The starting design is an antibody Fv set against a pyridoxamine 5'-phosphate oxidase family protein from Dehalogenimonas etheniformans. Its heavy chain reaches the target's helical I17 and N18, a loop at V40 and I41, and the stretch from Q110 to P113. Its light chain meets D106 and the helical residues from R114 to K120. All structures and binding effects here are computed, and none has been tested experimentally.

Target: MVLRTSKGVAAVRNIIINQLFAVLTTTNANQPHCNLIAFVITDNLKTIVFATIRNTQKYINLVQNPLVSLLIDNRTNQPSDISNASAVTVFGLASEVSDEKARYADQLIQRYPRLAEFIKQADTAIVTISISHYLLSDFHNTKRIKVK

Starting design: VH: EVKLHQSGAELVNPGASVKISCKAPGYTFTYYWLEWVKQRPGHGLEWIGEILPVPGIINYNEKFKDKATFTADTSSNTAYMQLSSLTSDDSAVYYCAKGADYYWGQGTTVTVSS VL: DIELTQSPSSMYASLGERVTITCKASQDVNKYLNWFQQKPGKSPKTLIYHDDSLADGVPSRFSGSGSGQDYSLIISSLEFEDMGIYYCLQSKNTPFTFGGGTKLELK

Structure prediction before any mutation:
Amino acid sequence: MVLRTSKGVAAVRNIIINQLFAVLTTTNANQPHCNLIAFVITDNLKTIVFATIRNTQKYINLVQNPLVSLLIDNRTNQPSDISNASAVTVFGLASEVSDEKARYADQLIQRYPRLAEFIKQADTAIVTISISHYLLSDFHNTKRIKVK
Amino acid sequence: EVKLHQSGAELVNPGASVKISCKAPGYTFTYYWLEWVKQRPGHGLEWIGEILPVPGIINYNEKFKDKATFTADTSSNTAYMQLSSLTSDDSAVYYCAKGADYYWGQGTTVTVSS
Amino acid sequence: DIELTQSPSSMYASLGERVTITCKASQDVNKYLNWFQQKPGKSPKTLIYHDDSLADGVPSRFSGSGSGQDYSLIISSLEFEDMGIYYCLQSKNTPFTFGGGTKLELK
């Protein structure tokens, strides 16, 4: 089911922009691999950008299979999360940026200035995720959100 | 083009407090550190501290920790700095700036009368 | 606190001249060194962040370089509008600290 609502998009945006880190999921054949990433999202909610050293399992995985997902949630690790916490799952295709690399790196550096040296290293890849859709969920319900 | 807009000039009595606002439209307010900087006439620039609006992380320069208080209102994309127990040494121009990038506020002049 | 020493404190230079302003930190700042320009009566303007990243809208005649404790701002060919005071800032460790400034005047 594809749901196009301004409320759903606003809820997805609000969770994403208020969290510093996301859980990236990549695969090695049939084996899922999870790790934390620092990220930015474009204003139109169609692209996520992150940085990774090329000699890492997440980079090797996404080059071999570009299908990735992210989990971004607002949990506080309190019992009230059962009623109040929500999560966004992002689905998309990862690819390394070769064109406009400096522009994307700048967006990451501006959000995470303490990572500037890491982001600028020659062996650091800038990766975009072209987003196909979102799942907005809590412990009771799940909604599929597709942005134009 | 995005510009930080600060509240207007203040003329205040010694011992009073003042609250300077910094409205930050046109970018994702929660993503970026906001810096506060002091400049007295004939002096250079002095870093007061910074705030990351979400999750509300604040770093004060120790010199200013008992002078300045930072807050942010994410519903209005506005950061605030309150200066307390004002003395003549607090007479300065105060700036907000979005991290270490292109956008400085226009400055707010505070004059402490005696 | 990390102390920044700018050199020179003031200088005169001619149009078209290559200008170099230096900033020396009291300890390694690992390229977390930024440069600002302030014209009379105006707010500071960011020129360079993180050693050598040119801020958006800043002319390409400005560049930064350095490592460790030693950093430079370079204006490849001085223009009239480059008059003002230049400041460095370290953003490696809190409290962040500014250099004392370099006043650049046209000859």

Numbering runs sequentially along each chain, without an antibody numbering scheme. Each mutant is built on the working design, the best so far, and compared with it.

Q: Light-chain Y49 hydrogen-bonds to the target's D106, and light-chain D52 forms a salt bridge with its K120. What would you anticipate from Y49→F + D52→Y?

A: A large predicted decline. The mutant has no reliable pose to inspect. Phenylalanine lacks the hydroxyl and tyrosine lacks the charge, so both polar links are probably lost, though their separate costs are unknown.

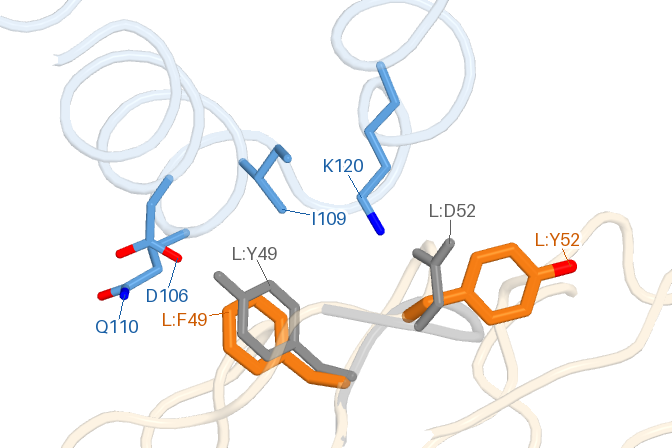
Light-chain Y49→F + D52→Y laid onto the earlier pose near D106, Q110 and K120, with old side chains gray, new ones orange and target residues blue. Only one of the repeated predictions is pictured each time, with dashes for its possible hydrogen bonds; a bond that most other predictions lack is treated as absent in the text.

Q: Heavy-chain Y31 rests against the target's I17, V40 and R111 and hydrogen-bonds to its I41 backbone. Light-chain Y32 lies along target R114, A116 and E117, bonding to the R114 backbone. Is the binder worse after heavy-chain Y31→Q + light-chain Y32→F?

A: Yes, it is predicted to bind far worse, and its placement is uncertain. One site loses a ring and the other a hydroxyl, and either could matter.

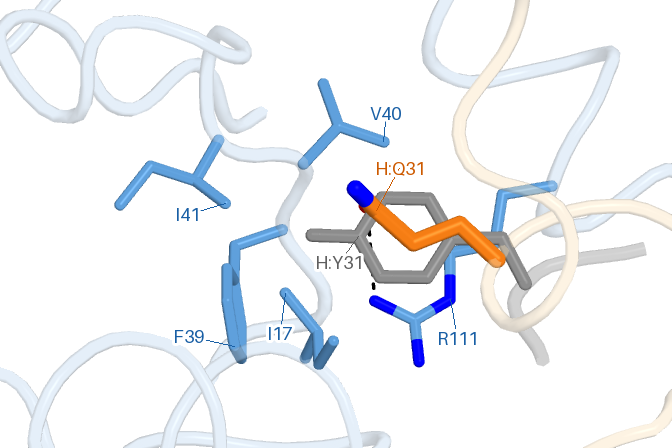
Heavy-chain Y31→Q beside the target's I17, V40, I41 and R111.

Q: Light-chain S53 hydrogen-bonds to the target's K120. Does heavy-chain Y31→S + light-chain S53→L strengthen, weaken or preserve binding?

A: It weakens binding, by this estimate, and leaves no trustworthy pose. Serine is probably too short to fill the tyrosine's space, and leucine's side chain cannot hydrogen-bond, but the effects cannot be separated.

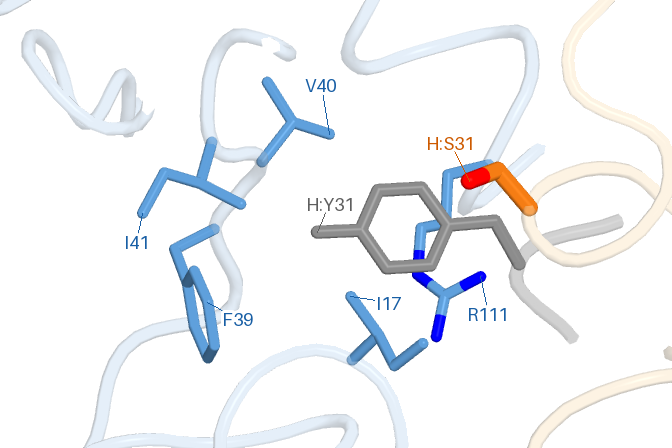
Heavy-chain Y31→S with target residues I17, V40, I41 and R111.

Q: Back at the tyrosine lying along the target's R114, A116 and E117, does light-chain Y32→K enhance affinity?

A: No, predicted affinity is diminished. Lysine might seem a partner for target E117, but no dependable pose emerges. Losing the flat ring and adding positive charge near target R114 are plausible costs.

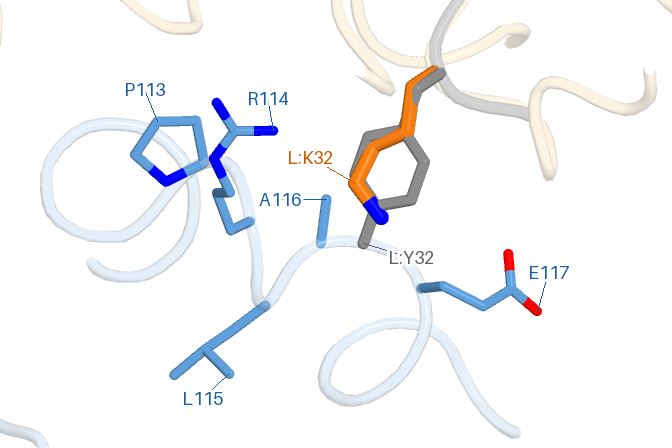
Light-chain Y32→K laid onto the earlier pose near the target's R114, A116 and E117.

Q: Heavy-chain V54, in CDR-H2, touches the target's N18. After V54→A, does binding go down?

A: No, predicted binding goes up. Alanine sits against target I17, and its backbone hydrogen-bonds to target R111. Heavy-chain Y31 and W33 also gain hydrogen bonds with R111. Heavy-chain T28 and T30 let go of I17, with T28 bonding to target D43 instead. The smaller side chain seems to let the loops settle around the arginine. V54→A joins the working design.

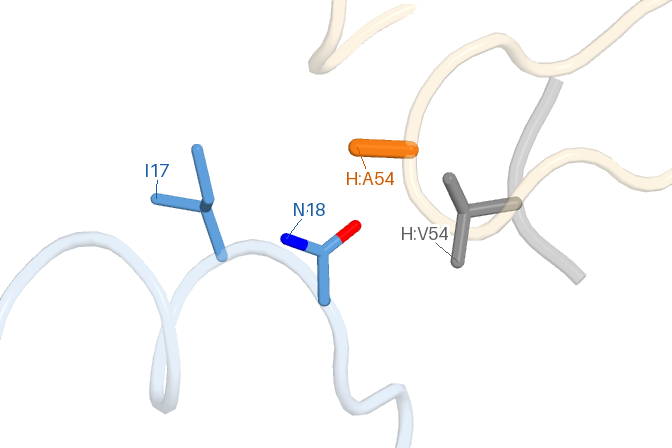
Heavy-chain V54→A near the target's I17 and N18.

Q: Heavy-chain W33 lies against the target's P113 and now bonds to its R111 backbone. Should I expect W33→P to boost binding?

A: No, expect a steep decline, with no credible pose. Proline offers neither tryptophan's broad face nor its ring NH, and may also distort CDR-H1.

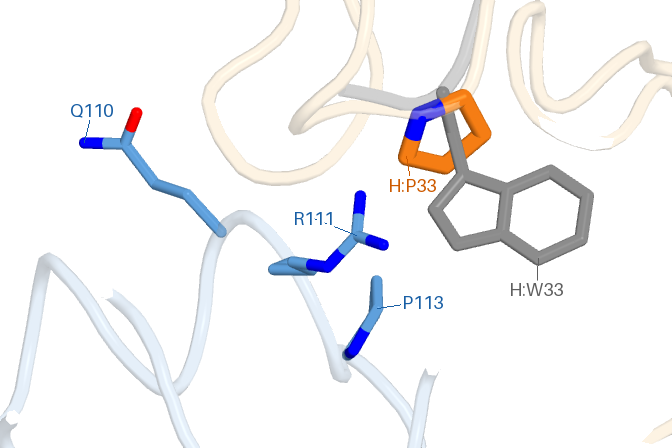
Heavy-chain W33→P laid onto the earlier pose near the target's Q110, R111 and P113.

Q: Neither heavy-chain P53 nor light-chain K92 makes lasting contact with the target. What would you anticipate from heavy-chain P53→M + light-chain K92→L?

A: A predicted improvement. Methionine stays off the target, while leucine just grazes its R114. Heavy-chain Y27 gains a hydrogen bond to the target's I41 backbone and leans on D43, which loses its bond to heavy-chain T28. Freeing CDR-H2 of a proline or removing a positive charge near R114 could help, but the contacts don't settle which. Both replacements are carried forward.

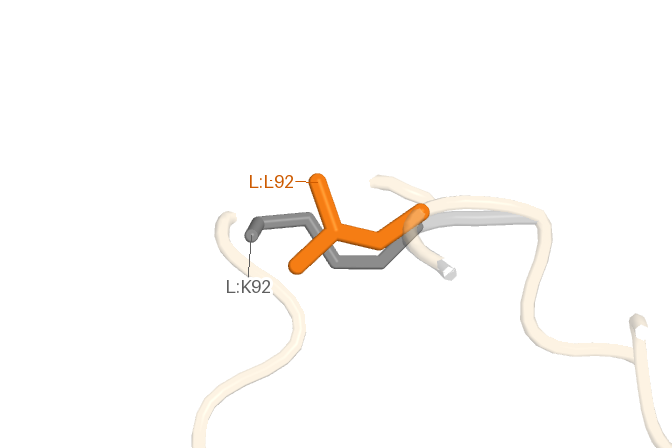
Light-chain K92→L, with no target residue close enough to be drawn.

Q: Heavy-chain Y31 still touches the target's I17, V40 and R111, with its hydroxyl placed to bond to the I41 backbone. Is the binder worse after Y31→F?

A: Yes, far worse in the prediction. Phenylalanine keeps the packing and the backbone bond to target R111, and light-chain H50 gains a bond to target K120, but the link to I41 disappears. That suggests the hydroxyl is an important anchor.

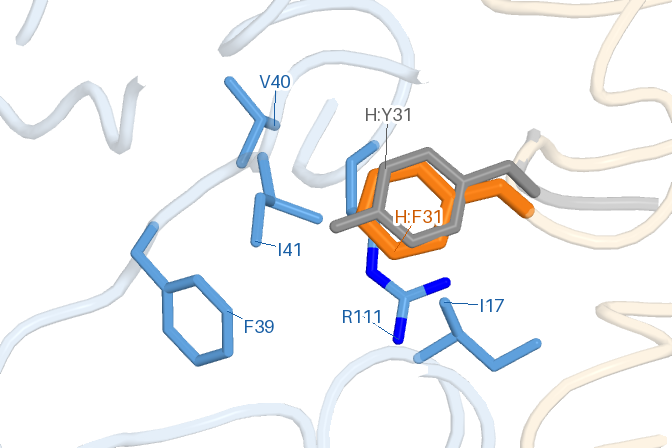
Heavy-chain Y31→F among the target's I17, V40, I41 and R111.

Q: Heavy-chain Y102, in CDR-H3, has no consistent contact with the target. Does Y102→R strengthen, weaken or preserve binding?

A: It strengthens binding, by this estimate. Arginine forms a salt bridge with target D106, and light-chain H50 picks up a hydrogen bond to target K120. A long, positive side chain apparently reaches an acid that tyrosine leaves unused. The working design takes on Y102→R.

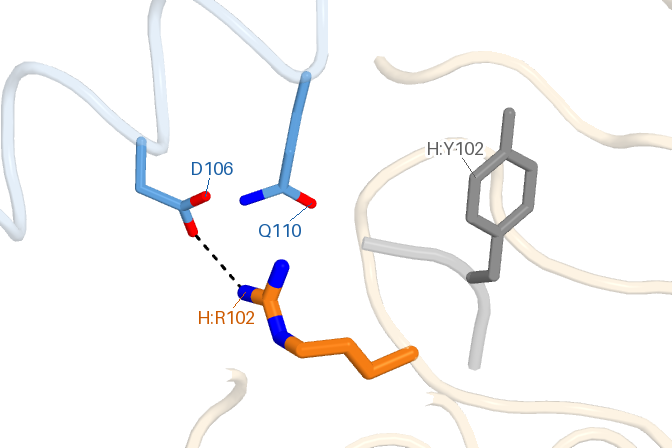
Heavy-chain Y102→R near the target's D106 and Q110, with the old binder laid onto the new pose.

Q: Heavy-chain L52 only brushes the target's L20 and R111, while heavy-chain Y31 spans its I17, V40, I41 and R111. Does Y31→N + L52→T enhance affinity?

A: No, predicted affinity drops sharply, and the pose is unresolved. Asparagine is likely too short to do the tyrosine's job, though threonine may share the blame.

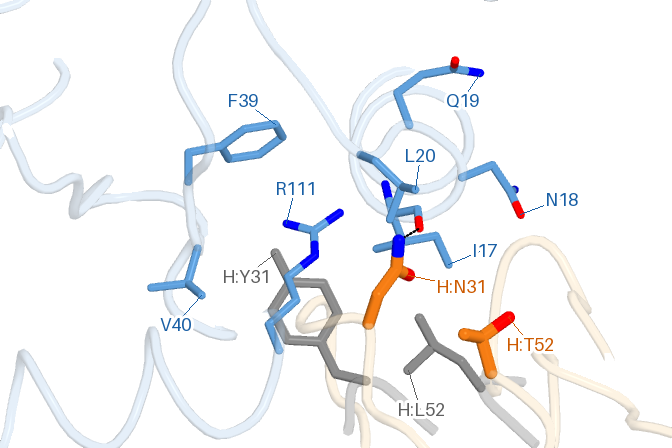
Heavy-chain Y31→N + L52→T near the target's I17, L20, V40 and R111.

Q: Heavy-chain F29 has no stable target contact, and light-chain S53 hydrogen-bonds to target K120. After heavy-chain F29→S + light-chain S53→D, does binding go down?

A: Yes, predicted binding falls a long way, even though aspartate forms a salt bridge with K120. The new serine skims target D43, and heavy-chain Y27 loses its contact with target T42. Phenylalanine at this position commonly supports CDR-H1 from within, so the loop may be loosened, but neither replacement is tested alone.

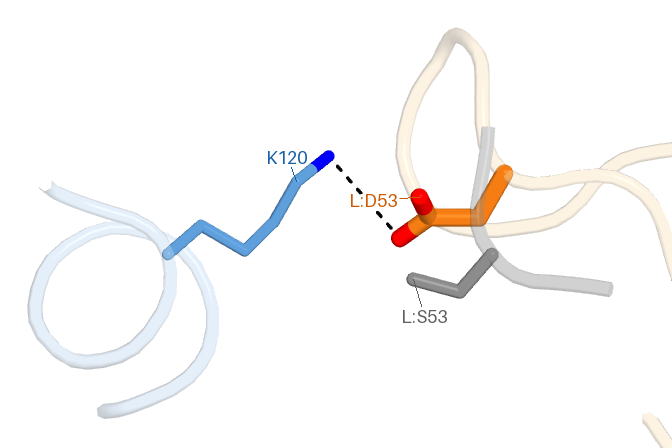
Light-chain S53→D beside the target's K120.

Q: Light-chain H50 nestles against the target's A116, E117 and K120, bonding to K120 through both backbone and side chain. Should I expect H50→D to boost binding?

A: No, expect a large decline. Only the backbone bond survives, and light-chain S53 also loses its bond to K120. The ring's fit seems to matter more than an extra acid near the lysine, and target E117 may repel the aspartate.

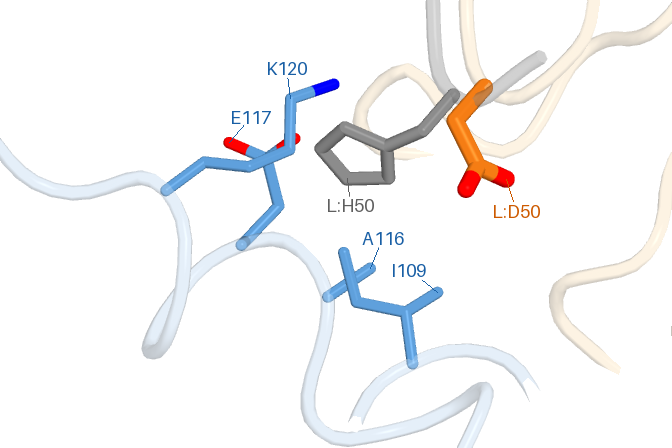
Light-chain H50→D near the target's A116, E117 and K120.

Q: What would you anticipate from heavy-chain Y31→Q on its own, replacing the tyrosine that touches the target's I17, V40, I41 and R111?

A: A predicted decline. Glutamine keeps the same partners, including the I41 bond, but its neighbors shift. Heavy-chain Y27 trades target I41 and T42 for R13, heavy-chain T28 bonds to target D43, and light-chain Y32 slips off target E117. Together with the phenylalanine result, this suggests the site wants both a rigid ring and a polar tip.

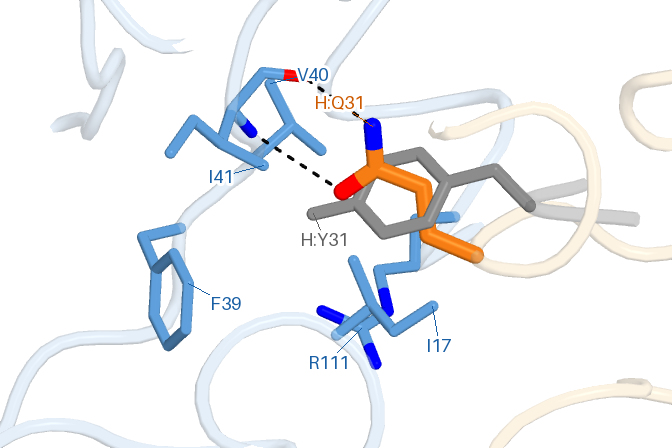
Heavy-chain Y31→Q surrounded by the target's I17, V40, I41 and R111.

Q: Light-chain N93 makes no regular contact with the target. Is the binder worse after heavy-chain Y31→Q + light-chain N93→D?

A: Yes, it is predicted to bind worse. Aspartate finds no partner, and glutamine again keeps the tyrosine's contacts. Heavy-chain Y27 again leaves target I41 and T42 for R13, while light-chain Y32 loses target A116. The glutamine may well account for the decline, since it also causes one alone.

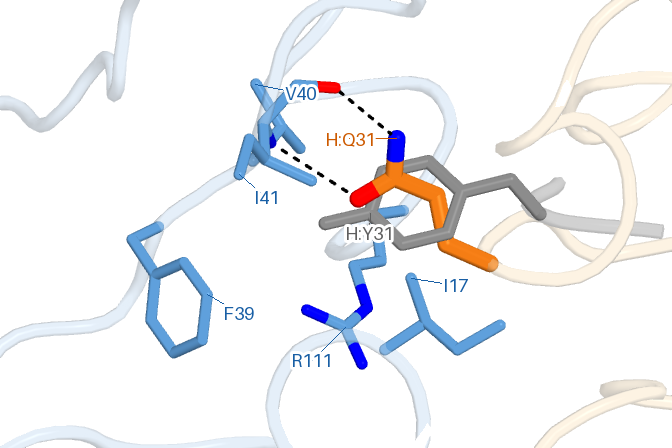
Heavy-chain Y31→Q shown with the target's I17, F39, V40, I41 and R111.

Q: Light-chain N30 makes glancing contact with the target's E117. Does N30→S strengthen, weaken or preserve binding?

A: It preserves binding, by this estimate. Serine touches E117 just as lightly, so this edge position probably contributes little with either residue. The working design keeps N30.

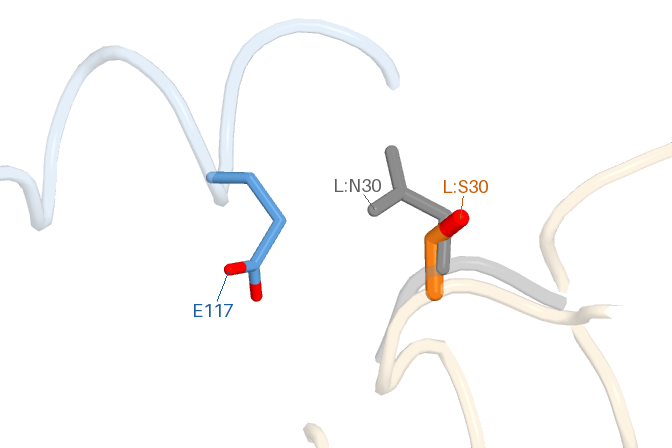
Light-chain N30→S beside the target's E117.

The best design overall carries heavy-chain P53→M + V54→A + Y102→R and light-chain K92→L. It is predicted to bind far better than the start, with a confidently modeled interface.

Final design: VH: EVKLHQSGAELVNPGASVKISCKAPGYTFTYYWLEWVKQRPGHGLEWIGEILMAPGIINYNEKFKDKATFTADTSSNTAYMQLSSLTSDDSAVYYCAKGADRYWGQGTTVTVSS VL: DIELTQSPSSMYASLGERVTITCKASQDVNKYLNWFQQKPGKSPKTLIYHDDSLADGVPSRFSGSGSGQDYSLIISSLEFEDMGIYYCLQSLNTPFTFGGGTKLELK

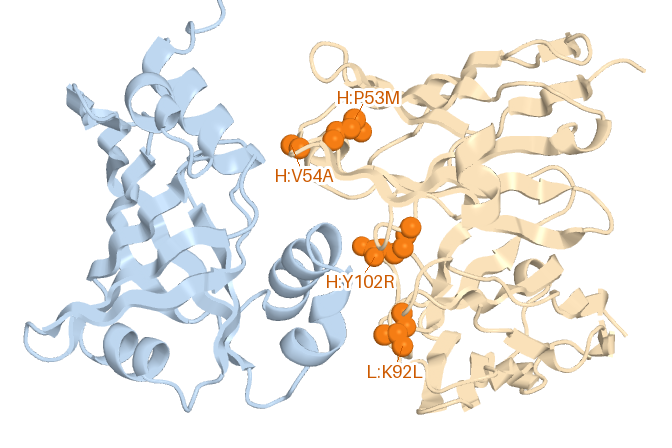
The whole final complex, with the target pale blue, the binder pale orange and side chains that differ from the start as orange spheres.

So what does this target want? Around its I17, V40, I41 and R111, the predictions favor tyrosine at heavy-chain 31, with a ring for packing and a hydroxyl for the backbone. They also favor tryptophan at heavy-chain 33 against target P113, and a small alanine at heavy-chain 54. Target D106 suits arginine at heavy-chain 102, alongside the hydroxyl of light-chain Y49.

Along the target's R114 to K120, the predictions favor the rings of light-chain Y32 and H50. Light-chain D52 and S53 supply polar partners for K120, although their evidence comes only from paired replacements, as does that for light-chain Y49, light-chain L92 and heavy-chain M53.

The models argue against stripping the ring or hydroxyl from heavy-chain Y31, putting proline at heavy-chain 33, or trading a well-seated light-chain ring for a charge. They also suggest caution with heavy-chain F29, which may matter without touching the target.